# Reshaping a nanobody against an ANTAR domain-containing protein

The target is an ANTAR domain-containing protein from Mycobacteriales: MIVVSDRLLDDTGTVTGTAGYYIDVTDTFAEHRREVIADALPEVFEDRAVIEQLKGILMYVYRISADRAFDVLRWRSQETNTKLRDLAARIVTELDTLPPGPPASRSQFDHLLLTAHERIPRHTDRHTRPA

The starting nanobody, numbered sequentially along its chain: QVQLVESGGGLVQPGGSLRLSCAASGFTSSFFAMGWYRQAPGKQRELVARFFEVLSPEYADSVKGRFTISGDNAKNTVYLQMNSLKPEDTAVYYCNAIFFPSGGGGGIDNYWGQGTQVTVSS

The two are predicted to dock like this:
Amino acid sequence: MIVVSDRLLDDTGTVTGTAGYYIDVTDTFAEHRREVIADALPEVFEDRAVIEQLKGILMYVYRISADRAFDVLRWRSQETNTKLRDLAARIVTELDTLPPGPPASRSQFDHLLLTAHERIPRHTDRHTRPA
Amino acid sequence: QVQLVESGGGLVQPGGSLRLSCAASGFTSSFFAMGWYRQAPGKQRELVARFFEVLSPEYADSVKGRFTISGDNAKNTVYLQMNSLKPEDTAVYYCNAIFFPSGGGGGIDNYWGQGTQVTVSS
Repeated sequence: MIVVSDRLLDDTGTVTGTAGYYIDVTDTFAEHRREVIADALPEVFEDRAVIEQLKGILMYVYRISADRAFDVLRWRSQETNTKLRDLAARIVTELDTLPPGPPASRSQFDHLLLTAHERIPRHTDRHTRPA
Repeated sequence: QVQLVESGGGLVQPGGSLRLSCAASGFTSSFFAMGWYRQAPGKQRELVARFFEVLSPEYADSVKGRFTISGDNAKNTVYLQMNSLKPEDTAVYYCNAIFFPSGGGGGIDNYWGQGTQVTVSS
């Protein structure tokens, strides 16, 4: 049995409930349950996905936490009386109209991207011998 | 408890200048924004200028180029320099501060000052 649950957010970013679903080993019943939930899931995941994309961008641009990035979005949504999803989607759509950042910032991020795998802890690192 | 105390209002002739100050006390968490709204008789309260910890300052179109907002985070104080004042700037000016609650909870907290009168008249 596989259980997946997630929070439901409205367009203002407020939690309105929890969605959960089960994948049962009973073939026919599990398929009907899974099909109904799957039909609803793409819209919910798409709405959350664009908000999470924008949160990540805000975290980098402003050097703030994910929670503070979400707070910025909630503030702007409430201030403009605009659904959080619609605001986030519009901003993400218009990102390529902004001038590119300084070349040094891109080079620094490239280095992080290309080397981050080297800093993931390993179970066997305590046995590694330096040269 | 948070308190916001405005100062610097008064009577000034058209073309004159005033500098408003707002000092905040009683908060121990980061503020998100501090700024000024104004309300003229018979009108709705409108944003004038807003200083952010992280974002660039925000200005109403009607005051751009004439008003400048600045902040001193060490003193929890924001200032509004108002130059080239016009009779249309006559209003009560309210300081506003915006916090997010500690622990990342629910709503956005707004705090308001008592207001300071600005009158631009011959």

All structures and effects described here come from computational prediction, not measurement.

## Asn32, Ile55 and Val108

The first variant has asparagine in place of Phe32 (CDR1), isoleucine in place of Leu55 (CDR2) and valine in place of Ile108 (CDR3). On the target, Phe32 rests against Val72 and Trp75, Leu55 against Tyr62, and Ile108 against Trp75.

The variant's predicted grip is looser than before, and no reliable pose emerges. Three hydrophobic contacts change together, so none can be singled out. The starting design remains the parent, the design on which the next variant is built.

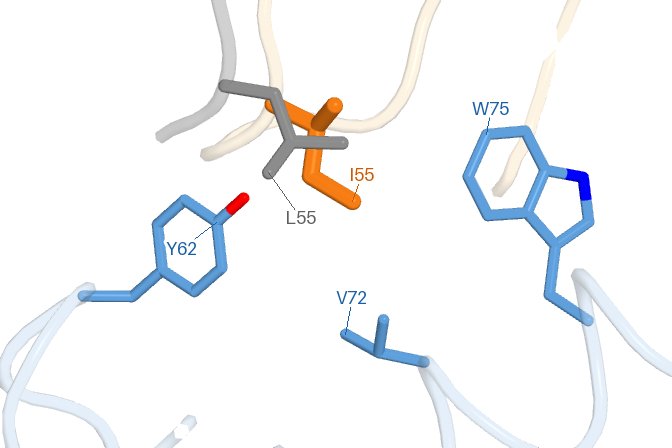
Isoleucine in place of Leu55 near target Tyr62, Val72 and Trp75, with the old side chain gray, the new one orange and target residues blue. These views use one predicted model apiece and draw its polar contacts as dashes; some don't hold up in repeat predictions, and the text doesn't count them.

## Glu105

Next comes glutamate in place of Gly105, a CDR3 residue that only grazes the target's Arg74.

In the prediction, this hurts binding and is dropped. The pose is uncertain and the contacts offer no explanation, but a nearby arginine evidently does not guarantee that an acid will help.

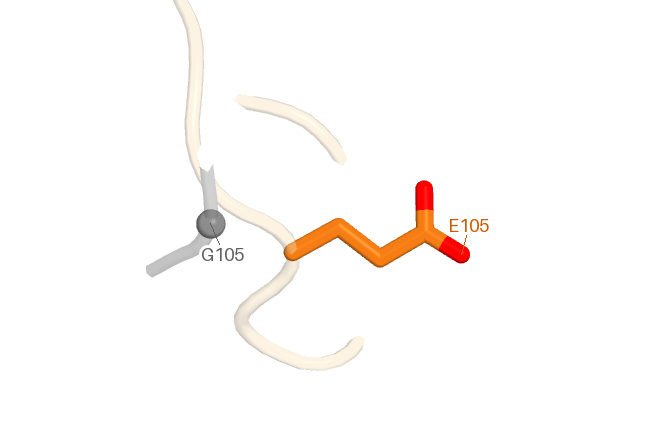
Glutamate in place of Gly105, overlaid on the parent's pose, with no target residue close enough to draw.

## Asn30

This variant has asparagine in place of Ser30, which lightly brushes the target's Arg68 from CDR1.

As a result, much predicted affinity is lost, and the parent stays. The variant cannot be placed with confidence, and serine's faint contact does not account for so large a drop.

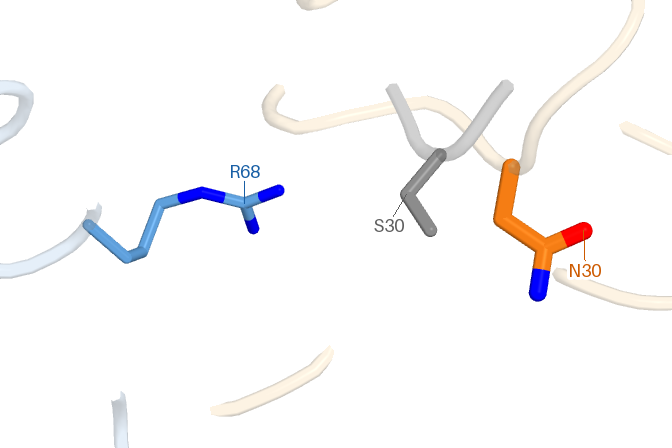
Asparagine in place of Ser30, overlaid on the parent's pose beside target Arg68.

## Asp30

The same position now takes aspartate in place of Ser30, again beside the target's Arg68.

The replacement is expected to improve binding, and this variant becomes the parent. Asp30 still only skims Arg68. Since the similarly sized but neutral asparagine fares badly, the likely benefit is charge attraction, which can act without close contact.

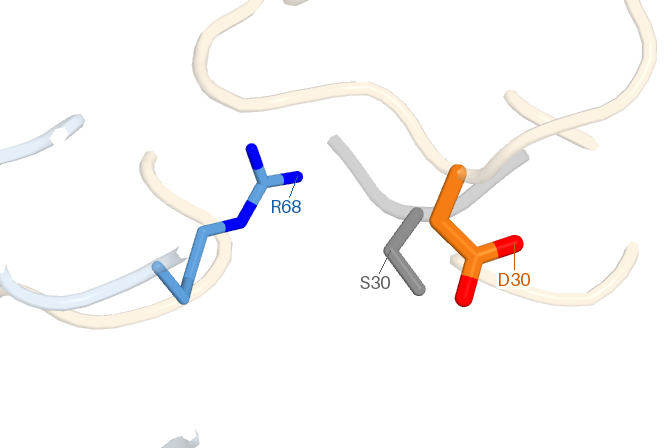
Aspartate in place of Ser30, with target Arg68.

## Phe54

In CDR2, phenylalanine goes in place of Val54, which lies against the target's Tyr62 and Ile64.

Once it is in the sequence, predicted affinity is higher, so Phe54 joins Asp30 in the parent. The ring keeps both contacts and reaches the target's Val72, probably covering this hydrophobic patch more fully. Its neighbors shift too: binder Ile98 settles on target Trp75, and Phe100 trades target Arg74 for Arg68 and Val72. Binder Phe32 and Leu55 lose contact with target Arg68 and Trp75, respectively.

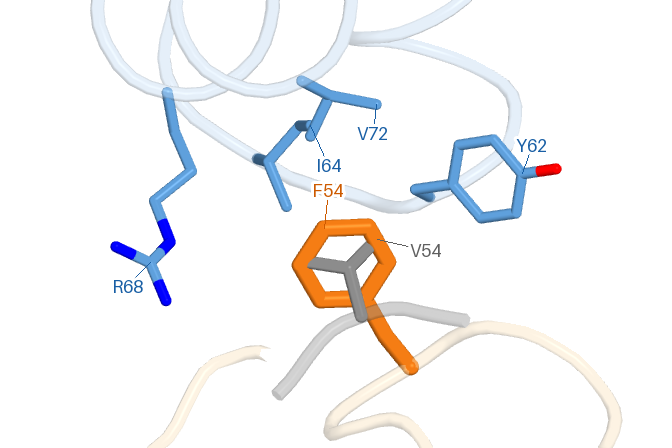
Phenylalanine in place of Val54, with target Tyr62, Ile64, Arg68 and Val72.

## Met55

Next door, methionine goes in place of Leu55, which leans on the target's Tyr62.

The variant's modelled grip is about as tight as before, and the parent keeps leucine. Met55 also meets Tyr62, suggesting that a flexible hydrophobic chain of similar size can do the same job.

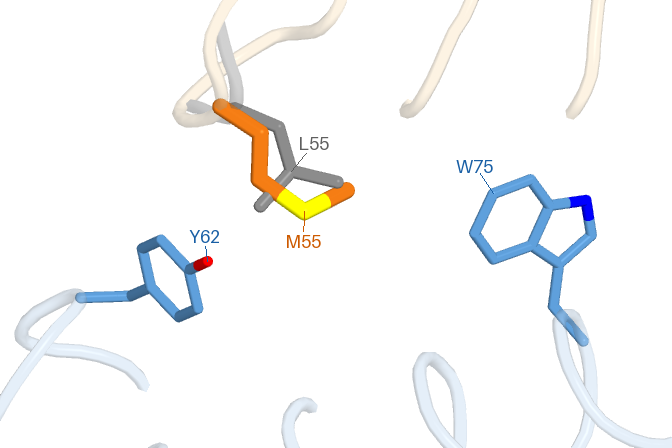
Methionine in place of Leu55, with target Tyr62 and Trp75.

## Thr50, Tyr53 and Tyr100

This variant combines threonine in place of Arg50, tyrosine in place of Glu53 and tyrosine in place of Phe100. In CDR2, Arg50 forms a salt bridge with target Glu79 while sitting near the like-charged Arg76, and Glu53 pairs with target Arg68. In CDR3, Phe100 contacts target Arg68, Asp71, Val72 and Trp75.

The combination badly hurts predicted binding and is set aside. No dependable pose is found. Losing both salt bridges is a plausible cause, though the added hydroxyl at position 100 may also matter.

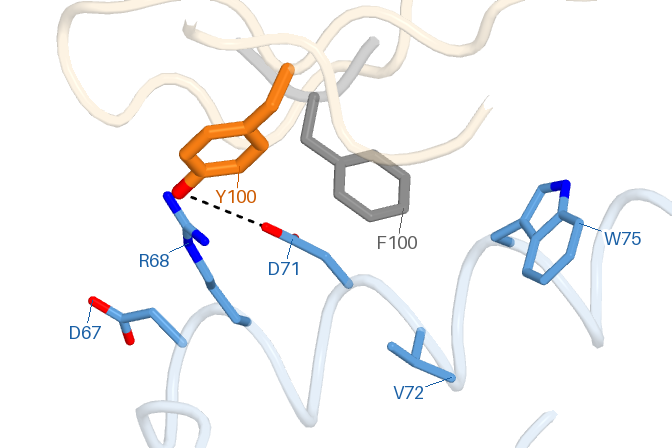
Tyrosine in place of Phe100, with target Asp67, Arg68, Asp71, Val72 and Trp75.

## Leu100

Here the only change is leucine in place of Phe100, whose ring spans the target helix from Arg68 to Trp75.

Computed affinity falls sharply as a result, so phenylalanine stays. There is no trustworthy pose to inspect, but leucine probably cannot cover the helix as a broad, flat ring does.

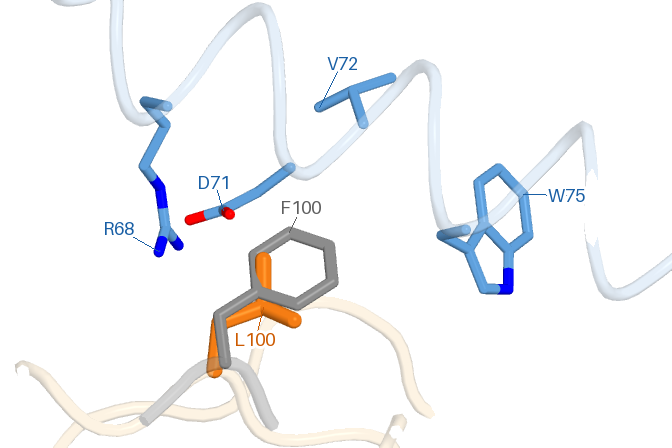
Leucine in place of Phe100, overlaid on the parent's pose with target Arg68, Asp71, Val72 and Trp75.

## Gln50, Asn52 and Arg55

CDR2 receives glutamine in place of Arg50, asparagine in place of Phe52 and arginine in place of Leu55. The old residues engage the target's Glu79, Trp75 and Tyr62, respectively.

The set is expected to weaken binding greatly and is discarded. The pose is unresolved. Removing a salt bridge while turning two hydrophobic residues polar could be costly in several ways that this variant cannot separate.

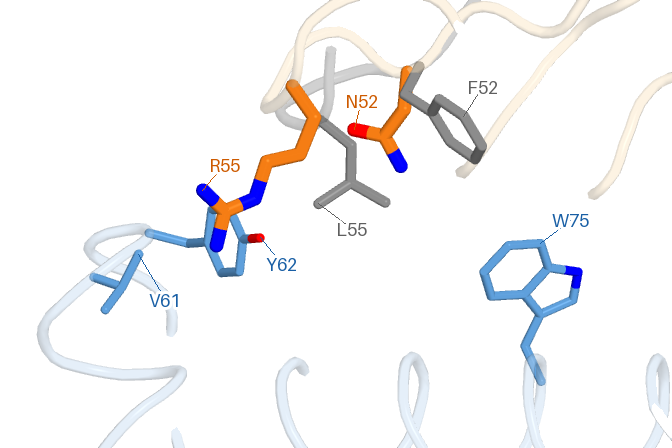
Arginine in place of Leu55 and asparagine in place of Phe52, overlaid on the parent's pose with target Val61, Tyr62 and Trp75.

## Leu54, Arg105 and Thr108

This variant has leucine in place of Phe54, arginine in place of Gly105 and threonine in place of Ile108. On the target, Phe54 covers Tyr62, Ile64 and Val72, Gly105 grazes Arg74, and Ile108 rests on Arg74 and Trp75.

With all three present, predicted affinity is essentially unchanged, and the parent stands. Leu54 keeps Tyr62 and Ile64 but misses Val72, Arg105 finds no lasting partner, and Thr108 only brushes target Trp75 and Gln78. The backbone hydrogen bond from binder Gly106 to Arg74 also disappears. Why these losses cost so little is unclear.

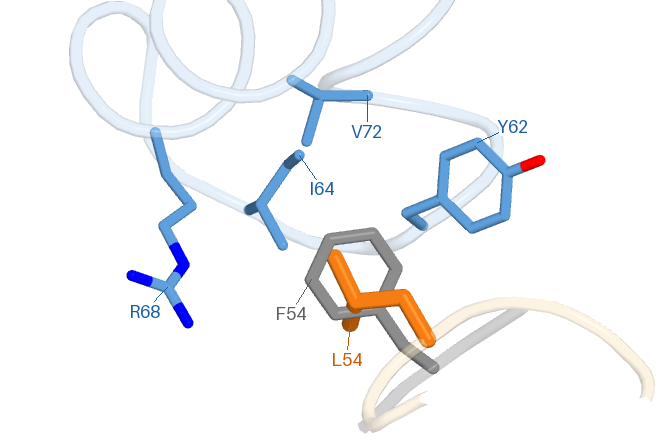
Leucine in place of Phe54, with target Tyr62, Ile64, Arg68 and Val72.

## Tyr53

Tyrosine in place of Glu53 now appears alone, at the position that forms a salt bridge with the target's Arg68.

The variant's predicted grip is looser, so glutamate is retained. Tyr53 makes no stable contact with the target, and the likely cost is a charge pair given up with nothing in return.

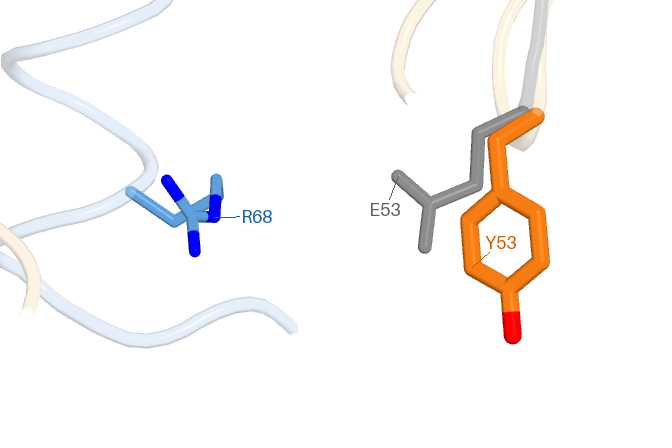
Tyrosine in place of Glu53, with target Arg68.

## Gly50

Glycine in place of Arg50 removes the side chain that pairs with the target's Glu79 and lies near its Arg76.

In the model, this hurts binding severely, leaving no convincing pose, and Arg50 stays. The salt bridge probably outweighs any repulsion from Arg76, although glycine may also loosen the backbone. The earlier variants lacking Arg50 fit this reading.

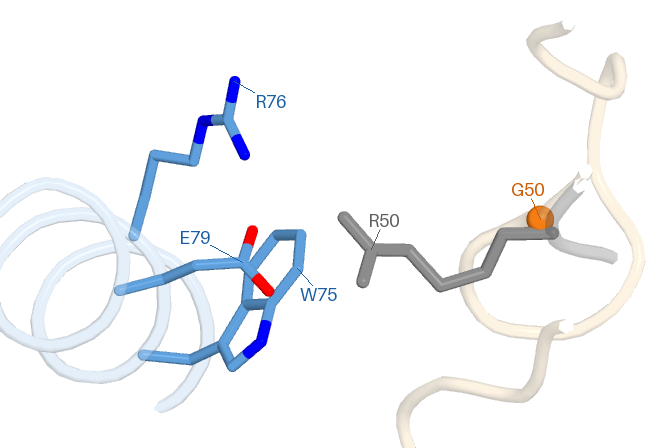
Glycine in place of Arg50, overlaid on the parent's pose with target Trp75, Arg76 and Glu79.

## Ile55

Isoleucine in place of Leu55 is now tested alone, at the contact with the target's Tyr62.

A great deal of predicted affinity is lost, and the parent is unchanged. Without a reliable pose, the reason is tentative. Isoleucine branches right next to the backbone, unlike leucine and the tolerated methionine, so shape may matter as much as hydrophobicity.

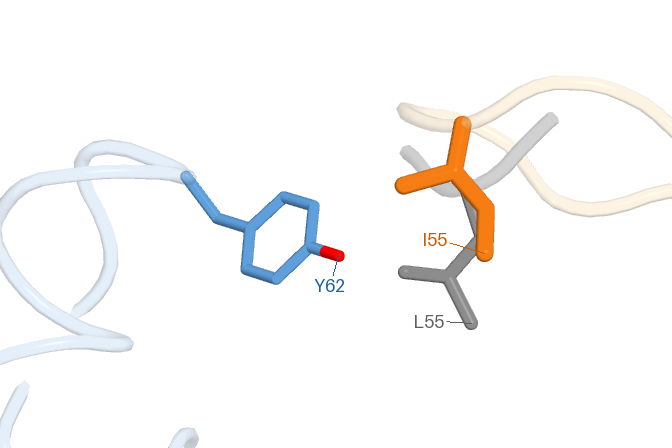
Isoleucine in place of Leu55, overlaid on the parent's pose with target Tyr62.

## Asp54

This variant has aspartate in place of Phe54, which sits on the target's Tyr62, Ile64 and Val72.

It is expected to weaken binding greatly and is not kept. The pose is uncertain, but burying a charge against this patch would mean shedding water with little compensation. Valine, leucine and phenylalanine, all nonpolar, each make contact here.

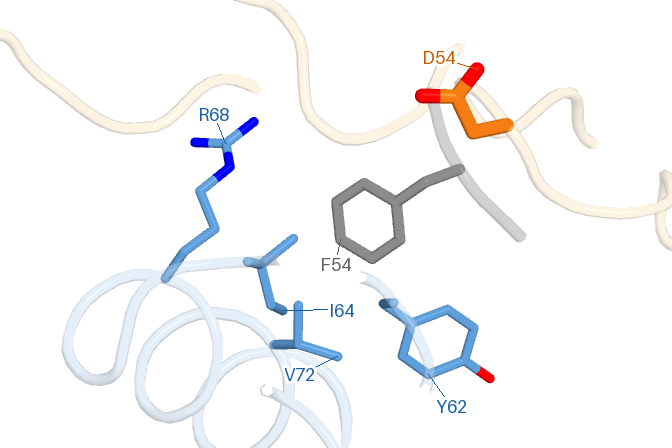
Aspartate in place of Phe54, overlaid on the parent's pose with target Tyr62, Ile64, Arg68 and Val72.

## Ser28, Pro55 and Gln56

Serine goes in place of Thr28 in CDR1, with proline in place of Leu55 and glutamine in place of Ser56 in CDR2. Only Leu55 consistently touches the target, at Tyr62.

Once these are in the sequence, computed affinity is far lower, and the parent stays. No credible pose results. Proline is a natural suspect because it shortens the side chain and constrains the backbone, but its effect is not isolated.

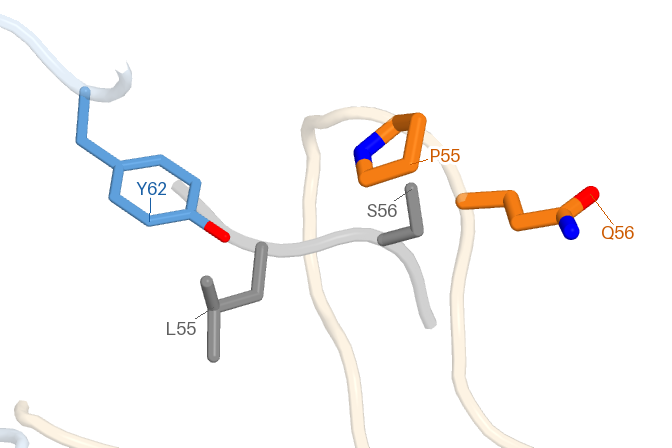
Proline in place of Leu55 and glutamine in place of Ser56, overlaid on the parent's pose with target Tyr62.

## Trp32, Ile52 and Trp55

This variant has tryptophan in place of Phe32, isoleucine in place of Phe52 and tryptophan in place of Leu55. Both phenylalanines touch the target's Trp75, Phe32 also meets its Val72, and Leu55 meets its Tyr62.

The predicted grip is much looser, and the variant is dropped. Its placement is doubtful. All three positions stay hydrophobic, so a mismatch in size or shape somewhere among them seems likely.

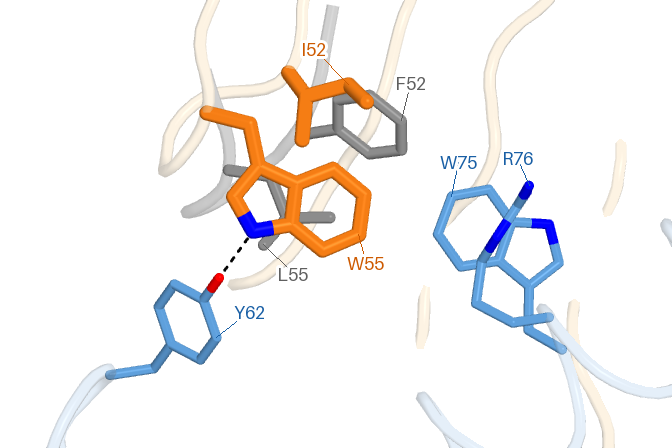
Tryptophan in place of Leu55 and isoleucine in place of Phe52, with target Tyr62, Trp75 and Arg76.

## Leu32, Leu54 and Ser104

Leucine goes in place of both Phe32 and Phe54, and serine in place of Gly104 in CDR3. Both rings reach the target's Val72, while Gly104 has no regular contact.

Together they hurt modelled binding, so the parent stands. Leu32 keeps target Trp75 and Leu54 keeps Tyr62 and Ile64, but neither reaches Val72, and Ser104 stays clear. Target Arg68 switches its salt bridge from binder Glu53 to Asp30. Binder Leu55 and Pro101 gain contacts, while Phe100 and Ile108 lose some. Thinner packing around Val72 may contribute to the decline.

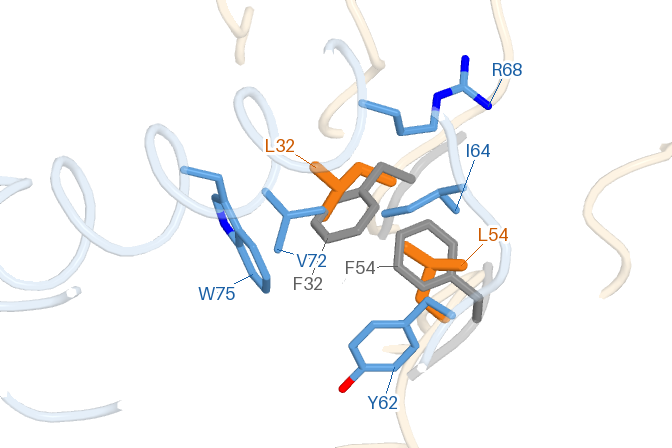
Leucine in place of Phe54 and of Phe32, with target Tyr62, Ile64, Arg68, Val72 and Trp75.

## Leu31, Thr53 and Leu98

This variant has leucine in place of Phe31 (CDR1), threonine in place of Glu53 and leucine in place of Ile98 (CDR3). Phe31 has no steady partner, Glu53 pairs with target Arg68, and Ile98 rests on target Trp75.

As a result, predicted affinity is gained, and all three are carried forward. Leu98 keeps the Trp75 contact, while Leu31 and Thr53 make no lasting ones. Binder Asp30 now lies against Arg68 and forms a salt bridge, perhaps compensating for Glu53, and framework Tyr37 hydrogen-bonds to target Glu79. Binder Phe54, Phe100 and Gly106 lose their contacts with target Val72, Trp75 and Arg74, respectively. No single replacement can take the credit.

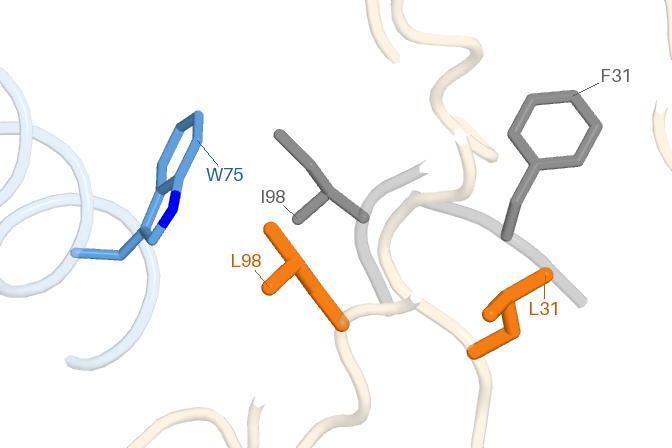
Leucine in place of Ile98 and of Phe31, with target Trp75.

## What this target wants from a binder

The best design carries Asp30, Leu31, Thr53, Phe54 and Leu98. It is predicted to bind far better than the starting nanobody, with moderate confidence in the modelled interface.

Its sequence is: QVQLVESGGGLVQPGGSLRLSCAASGFTSDLFAMGWYRQAPGKQRELVARFFTFLSPEYADSVKGRFTISGDNAKNTVYLQMNSLKPEDTAVYYCNALFFPSGGGGGIDNYWGQGTQVTVSS

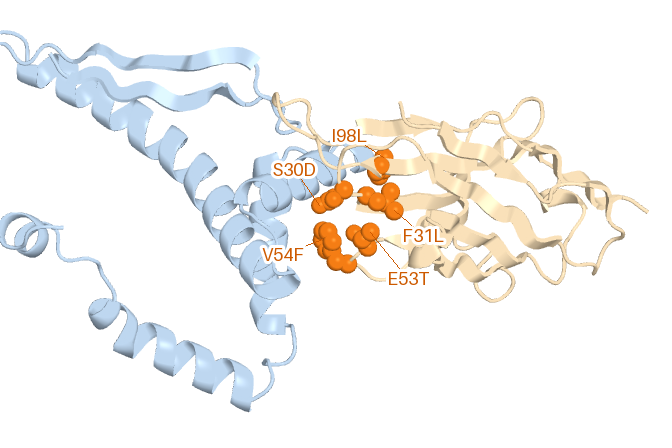
The final complex, with the target pale blue, the binder pale orange and side chains that differ from the start as orange spheres.

The predictions favor a hydrophobic center around the target's Trp75 and Val72, supplied by binder Phe32, Phe52, Leu98, Phe100 and Ile108. The evidence for keeping phenylalanine is clearest at position 100. Beside this center, the target's Tyr62 and Ile64 suit a large nonpolar residue at binder position 54, preferably phenylalanine, with leucine or methionine at 55.

Around the edge, the predictions favor complementary charges. Binder Arg50 pairs with target Glu79, supported by Tyr37, and binder Asp30 pairs with target Arg68. Binder Glu58 also pairs with target Arg76, though no variant tests it.

The predictions argue against removing Arg50, putting leucine at 100 or isoleucine at 55, and placing an acid at 54 or 105. They also disfavor asparagine at 30 and tyrosine at 53, so a binder is best designed with an acidic partner for the target's Arg68.